The target is a flavin reductase family protein from Alphaproteobacteria.

Target sequence: MSETASAETIDPRVLRDCCGKFATGVTVITTRTAEGTHGMTVSAFMSVSLDPPLVSISLNRQSKTLGKIREAGCYAVNILTREMKPHALHFAGSHDNTLTNLFEERYGLPTLRGAAAILVADVVREIEAGDHVLVLGHVRELDHAAYALPLLFHAGQFGDLAKGPTA

Starting minibinder sequence: GEDIEDILQNALSAKEFLEEFLKLAEQGDPEELKEVFEAFALYAMQNNYDAEEVEEVREKIEELIKKKEKEEESV

A model of the two together, with the target as the first chain:
């Protein structure tokens, strides 16, 4: 039996599938430039630090969103509720013209109405990470809903927390 | 459908997705193409990208939809 090739070369499809087992929430990143409001759906959000209060997002190096954030110097993280699946698809490129009255001004940036949580951050560092850039943000303002069920993303699909009797 | 699932499972980039999708689009109808937009959005989210490649693919899909609609109106 011949030996199989070593695992030194990782198949990107297998990497994608493995990472997808890690369920996440869903965010829409919003900002404003001279051209207006920009938003993009991102699942690569991470809480980084409590003191100082830091978060990160991971964006492709060629991302239009990265360019907009660089121009603005700041961005909002809008954490989506289960009812906001249409918003997630819209800002991921499956545009939905029936969505109206999407934004409200909060803390100097456009944010999404009805989000489970909002974090407004100033960019403090960019870290090149292969074909992506980690954008480290210092949170200056935040708010959240008292009771909101999150939109989840798992194995390439949207998901929901189970609704059942609580223990 | 199943062809869309196969394309998503095998695609490594937006360009590969577009190439395989265009083959499917010649055989599909406009309603199936809307489902492909949603599948592509999920693919982009899973791969953490939204660059010019994603926009280019979306534009080509929209052009194909318009072209097929005009061909059906021409008798």
């Amino acid at each position: 039996m011949s030996e199989t090739a070593s695992a030194e070369t990782i198949d990107p499809r297998v990497l994608r599938d493995c990472c997808g087992k890690f369920a996440t929430g869903v965010t829409v990143i919003t900002t404003r430039t001279a051209e207006g409001t920009h938003g993009m759906t991102v699942s690569a959000f991470m809480s980084v630090s409590l003191d100082p209060p830091l978060v990160s997002i991971s964006l492709n190096r060629q991302s239009k969103t990265l360019g907009k954030i660089r121009e603005a110097g700041c961005y909002a993280v809008n954490i989506l509720t289960r009812e906001m699946k249409p918003h997630a698809l819209h800002f991921a490129g499956s545009h939905d013209n029936t969505l109206t009255n999407l934004f409200e001004e909060r803390y100097g940036l456009p944010t999404l109405r009805g989000a489970a949580a909002i974090l407004v951050a100033d960019v403090v560092r960019e870290i090149e990470a292969g074909d992506h850039v980690l954008v480290l943000g210092h949170v200056r303002e935040l708010d959240h809903a008292a009771y909101a069920l999150p939109l989840l993303f798992h194995a390439g699909q949207f998901g929901d927390l189970a609704k059942g009797p609580t223990a | 459908g199943e062809d869309i699932e196969d394309i998503l499972q095998n695609a490594l980039s937006a360009k590969e997705f577009l190439e395989e999708f265009l083959k499917l689009a010649e055989q599909g109808d406009p309603e199936e193409l809307k489902e492909v937009f949603e599948a592509f959005a999920l693919y982009a989210m899973q791969n953490n990208y939204d660059a010019e490649e994603v926009e280019e693919v979306r534009e080509k899909i929209e052009e194909l939809i318009k072209k097929k609609e005009k061909e059906e109106e021409s008798v």

All structures and binding outcomes here are predictions from a modelled interface, not measurements.

The first design mutates binder Gln46 to Glu in helix 3, where the glutamine rests against target Arg16 and Phe153. Predicted binding is weaker, and the starting sequence remains the reference. The mutant cannot be placed reliably on the target, so its contacts are unknown; a charge may be poorly tolerated beside the aromatic ring, despite the nearby arginine.

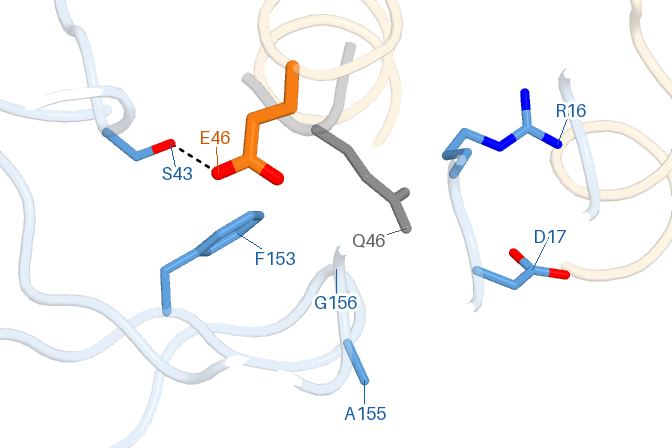
Binder Gln46 (gray) to Glu (orange), with target residues including Arg16 and Phe153 in blue. The close-ups each come from a single predicted structure, whose polar contacts are dashed; the discussion ignores those that don't recur across predictions.

Pro30 to Leu and Met45 to Ile come together in helix 3. Pro30 has no lasting target contact, whereas Met45 lies among target Val26, Thr41, Ala92, Phe153 and Phe158. The modelled interface improves, and this design becomes the reference. Ile45 keeps these partners except Val26, while binder Asn48 and Asp50 gain hydrogen bonds to the backbone of target Ser58 and Lys64, respectively. A shorter, stiffer side chain may seat the binder better in this largely hydrophobic patch, although neither mutation is tested alone.

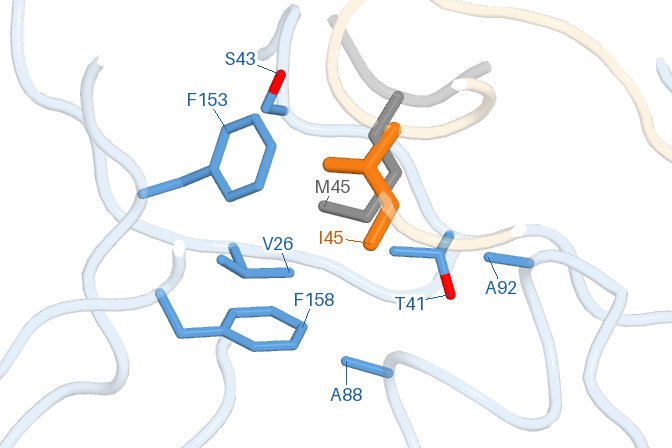
Binder Met45 to Ile, with target Val26, Thr41, Ala92, Phe153 and Phe158.

In helix 4, Glu52 to Asp shortens a side chain that hydrogen-bonds to target His38, lies against Lys64 and forms a salt bridge with Lys68. Predicted binding is essentially unchanged, and the reference stands. Asp52 retains only the Lys64 contacts, suggesting that the longer reach is dispensable here.

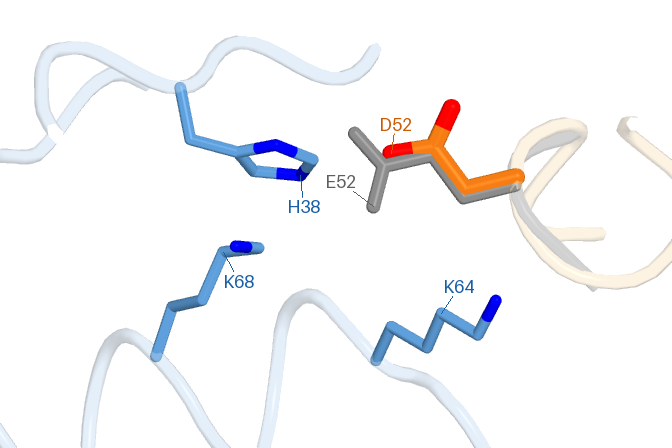
Binder Glu52 to Asp, with target His38, Lys64 and Lys68.

The next design combines Glu5 to Arg, Phe37 to Lys and Leu64 to Val, in binder helices 1, 3 and 4. Of the original residues, only Phe37 consistently touches the target, at Ser94. The combination is expected to enhance affinity and is carried forward. None of the new residues makes a steady contact, but the binder backbone at Gln9 and Asn10 gains hydrogen bonds to target Arg16, and Asn10 also bonds to Arg13. The benefit may be indirect and cannot be assigned to one mutation.

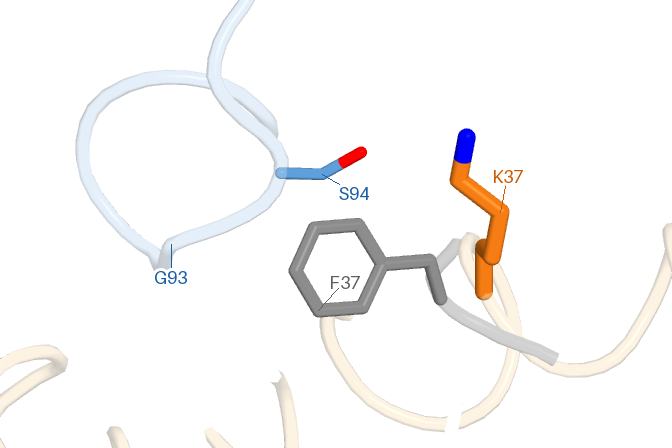
Binder Phe37 to Lys, beside target Gly93 and Ser94.

Ala51 to Gln enlarges a residue at the start of helix 4 that only grazes target Phe91, Ala92 and Gly93. The result is a poorer predicted binder, so alanine stays. Gln51 lies against target Gln62 instead, perhaps because a long polar side chain does not fit where the alanine sits.

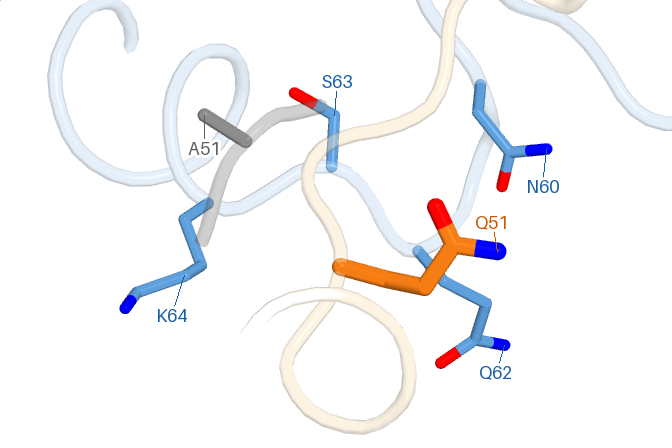
Binder Ala51 to Gln, with the old binder overlaid on the new pose near target Asn60, Gln62, Ser63 and Lys64.

Further along helix 4, Arg58 to Phe replaces a residue that touches target Gly93 and hydrogen-bonds to its backbone. Predicted binding is stronger, making this the new reference. Phe58 spreads across target Ala92, Gly93 and Ser94. Binder Lys37 now reaches Ser94 too, and binder Glu52 recovers a salt bridge to target Lys68 that the previous reference lacks. A flat ring plausibly suits the exposed backbone around a glycine better than a flexible, charged chain does.

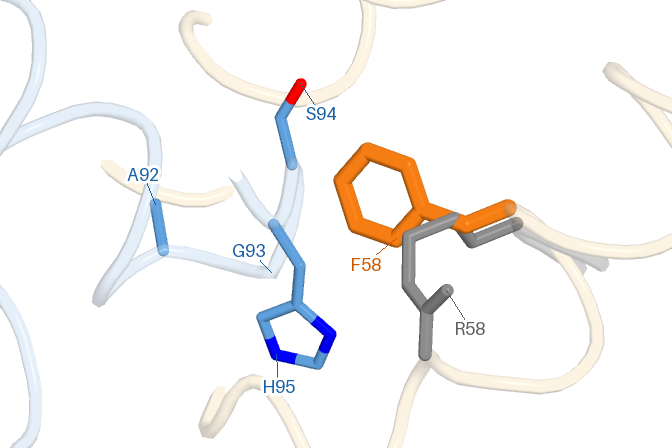
Binder Arg58 to Phe, with target Ala92, Gly93, Ser94 and His95.

Leu42 to Phe places a ring in helix 3, where the leucine meets target Gln157 and Phe158. The modelled interface deteriorates sharply, and leucine is retained. Phe42 adds contacts with target Phe153 and Gly156, but binder Asn10, Glu38 and Glu52 lose their respective interactions with target Arg16, Leu89 and Lys68. The extra bulk probably displaces the rest of the binder.

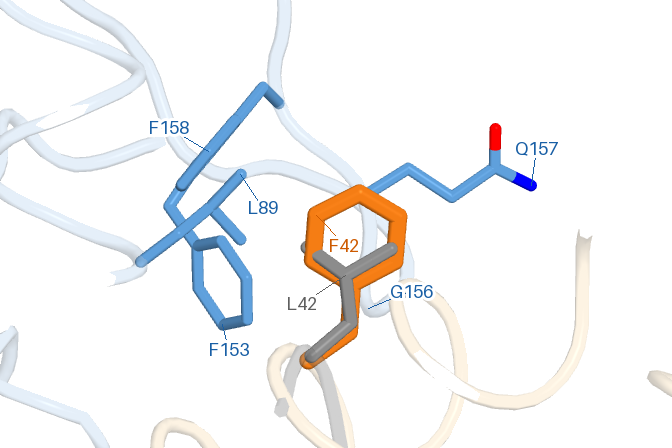
Binder Leu42 to Phe, among target Leu89, Phe153, Gly156, Gln157 and Phe158.

Glu52 to Val exchanges the acid that lies against target Lys64 and pairs with Lys68 for a branched hydrophobic residue. Predicted binding is far weaker, and the mutation is discarded. Val52 still touches Lys64, which gains a salt bridge from binder Glu55, but the Lys68 pairing disappears and binder Asn48 loses its hydrogen bonds to target Ser58 and His132. Since aspartate gives up Lys68 without penalty, the likelier cause is lost negative charge near the lysines, or disturbance of the preceding binder loop.

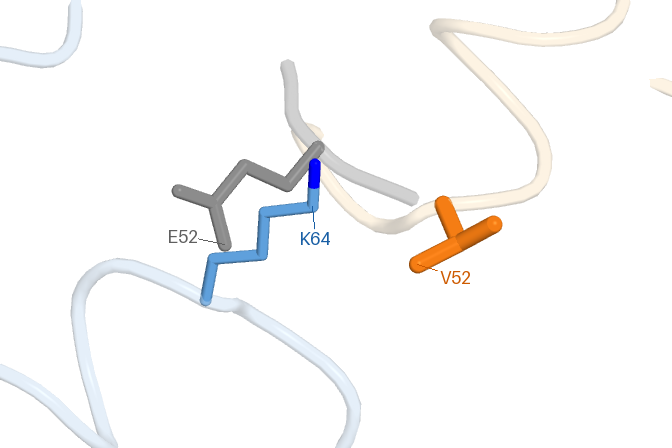
Binder Glu52 to Val beside target Lys64, with the old binder overlaid on the new pose.

Tyr43 to Trp in helix 3 is paired with Glu53 to Leu in helix 4. The tyrosine only brushes target Arg16, and the glutamate skims Gln62 and Ser63. The pair is predicted to impair binding and is not kept. Trp43 remains peripheral and Leu53 settles against target Gln62, while binder Glu52 loses target Lys68 and binder Phe58 loses target Ala92. The added hydrophobic surface may find little to cover, though the two effects cannot be separated.

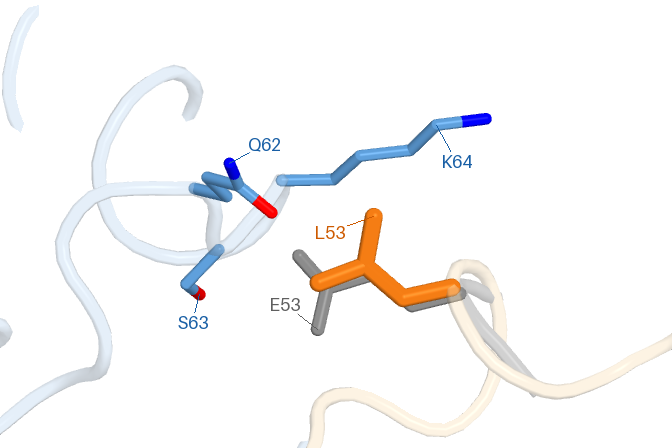
Binder Glu53 to Leu, with target Gln62, Ser63 and Lys64.

In helix 1, Gln9 to Arg alters a residue whose backbone hydrogen-bonds to target Arg16. Expected affinity stays about level, leaving the reference in place. Arg9 preserves the bond, as is reasonable for a main-chain interaction.

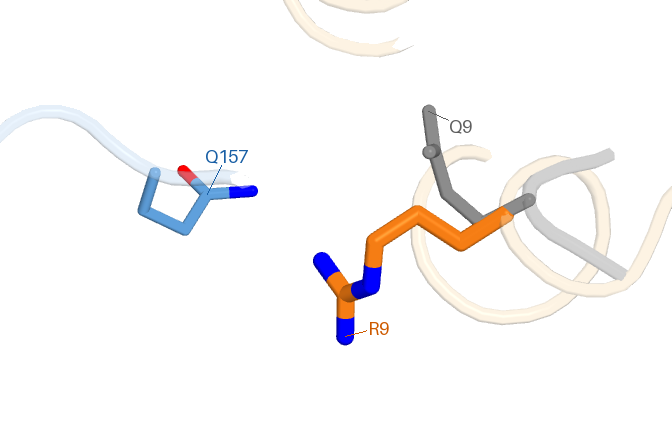
Binder Gln9 to Arg, with target Gln157.

Arg5 to Met, in the same helix, changes a residue with no persistent target contact. The modelled interface is neither better nor worse, and arginine stays. Methionine also finds no steady partner, suggesting that this side chain matters little.

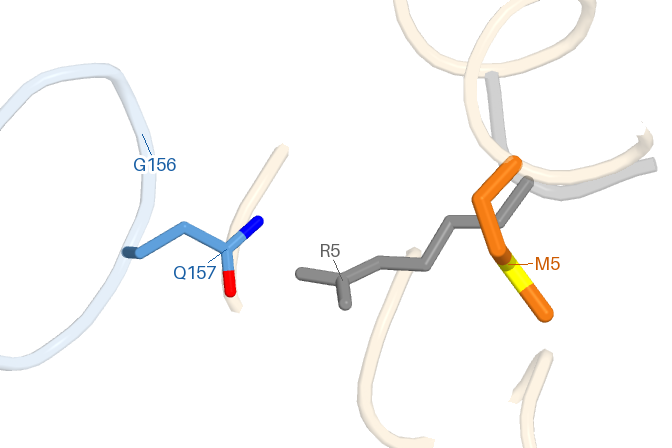
Binder Arg5 to Met, near target Gly156 and Gln157.

Ala51 to Pro returns to the start of helix 4, where alanine lightly touches target Phe91, Ala92 and Gly93. This design is a better predicted binder and becomes the reference. Pro51 rests on target Met40, although binder Phe58 loses target Ala92. Unlike glutamine, proline is compact and nonpolar, and its rigid ring, well tolerated in a helix's first turn, may steady the adjoining loop.

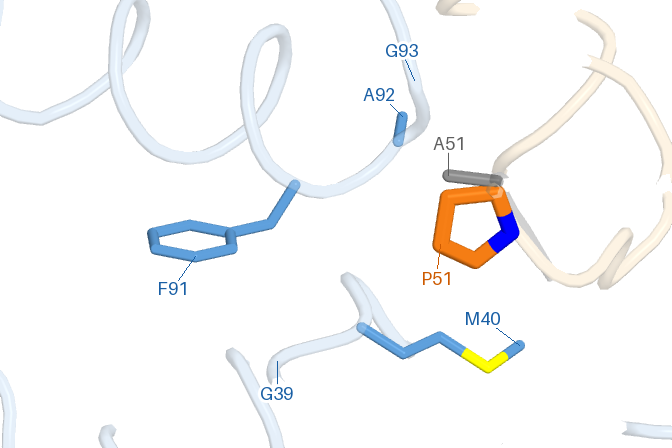
Binder Ala51 to Pro, with target Met40, Phe91, Ala92 and Gly93.

Leu12 to Val, Asn47 to Leu and Glu52 to Asp are then combined. Leu12, in a binder loop, touches target Arg13; Asn47, ending helix 3, hydrogen-bonds to target Arg16; and Glu52 engages target Lys64 and Lys68. Together the mutations are expected to reduce affinity, and none is kept. Val12 still meets Arg13, Leu47 touches Arg16 without a hydrogen bond, and Asp52 loses Lys68. Given aspartate's earlier neutrality, the lost polar partner for Arg16 is a plausible but unproven cause.

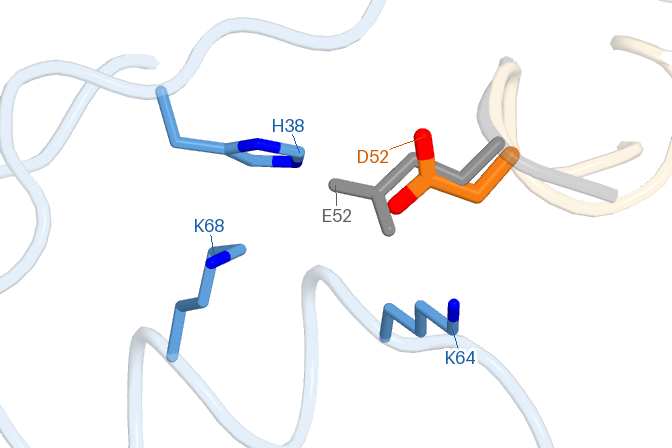
Binder Glu52 to Asp in the combined design, with target His38, Lys64 and Lys68.

Another design joins Leu12 to Val and Glu52 to Asp with Tyr49 to Ile, at a loop residue that scarcely reaches target Met40. Predicted binding is weaker, so the reference holds. Ile49 is equally marginal, Val12 now only grazes target Arg13, and Asp52 lacks the salt bridge. Binder Leu42 loses target Gln157, and binder Asn47 loses its bond to target Arg16. Several small losses may be adding up.

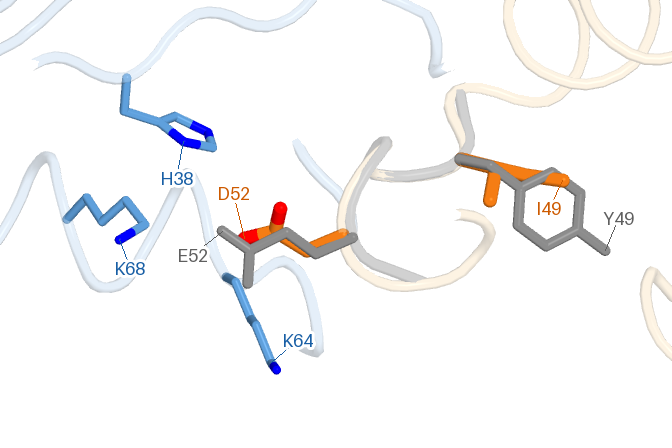
Binder Glu52 to Asp and Tyr49 to Ile, with target His38, Lys64 and Lys68.

Val36 to Leu and Leu42 to Glu, both in helix 3, next accompany Glu52 to Asp. Val36 has no regular target partner, while Leu42 lies against target Gln157 and Phe158. The modelled interface deteriorates, and the design is set aside. Glu42 adds a contact with target Phe153 and a hydrogen bond to the Phe158 backbone, but binder Ala11 and Lys37 lose target Arg16 and Ser94, respectively, and binder Glu38 trades target Leu89 for Lys85. Placing a charge among aromatic rings may be costly, although that mutation is not isolated.

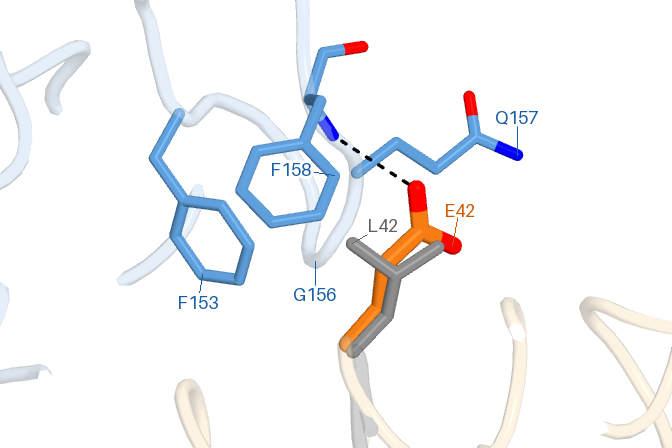
Binder Leu42 to Glu, with target Phe153, Gly156, Gln157 and Phe158.

The best design overall carries Glu5 to Arg, Pro30 to Leu, Phe37 to Lys, Met45 to Ile, Ala51 to Pro, Arg58 to Phe and Leu64 to Val. Its interface is confidently modelled, and its predicted binding is far stronger than that of the starting design.

Final sequence: GEDIRDILQNALSAKEFLEEFLKLAEQGDLEELKEVKEAFALYAIQNNYDPEEVEEVFEKIEEVIKKKEKEEESV

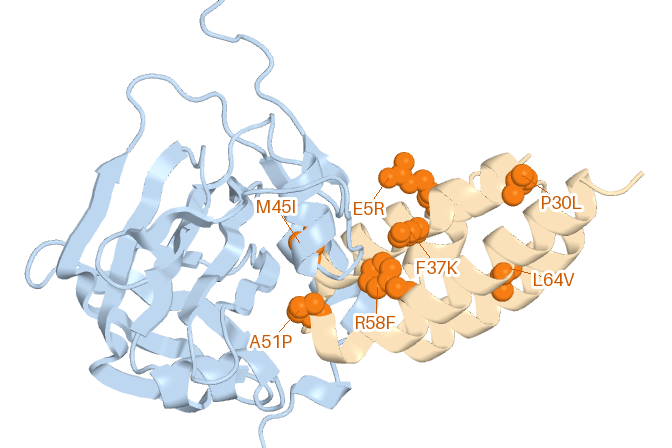
The final complex, with the target pale blue, the binder pale orange and side chains that differ from the start as orange spheres.

Against this target, the predictions favor medium-sized aliphatic residues at binder positions 42 and 45, facing the patch around target Phe153 and Phe158, with a neutral Gln46 alongside. In helix 4 they favor Pro51 on target Met40, an acid of either length at position 52 near target Lys64, and Phe58 over target Gly93 and Ser94. Polar contacts complete the modelled interface: binder Asn48 bonds to target Ser58 and His132, binder Asp50 to target Ser63 through Thr65, and binder Asn47 and the backbone of Gln9 and Ala11 to target Arg16. The predictions disfavor aromatic bulk, and possibly charge, at binder position 42, as well as glutamate at 46, glutamine at 51 and valine at 52. They also caution against adding local contacts at the expense of those elsewhere in the interface.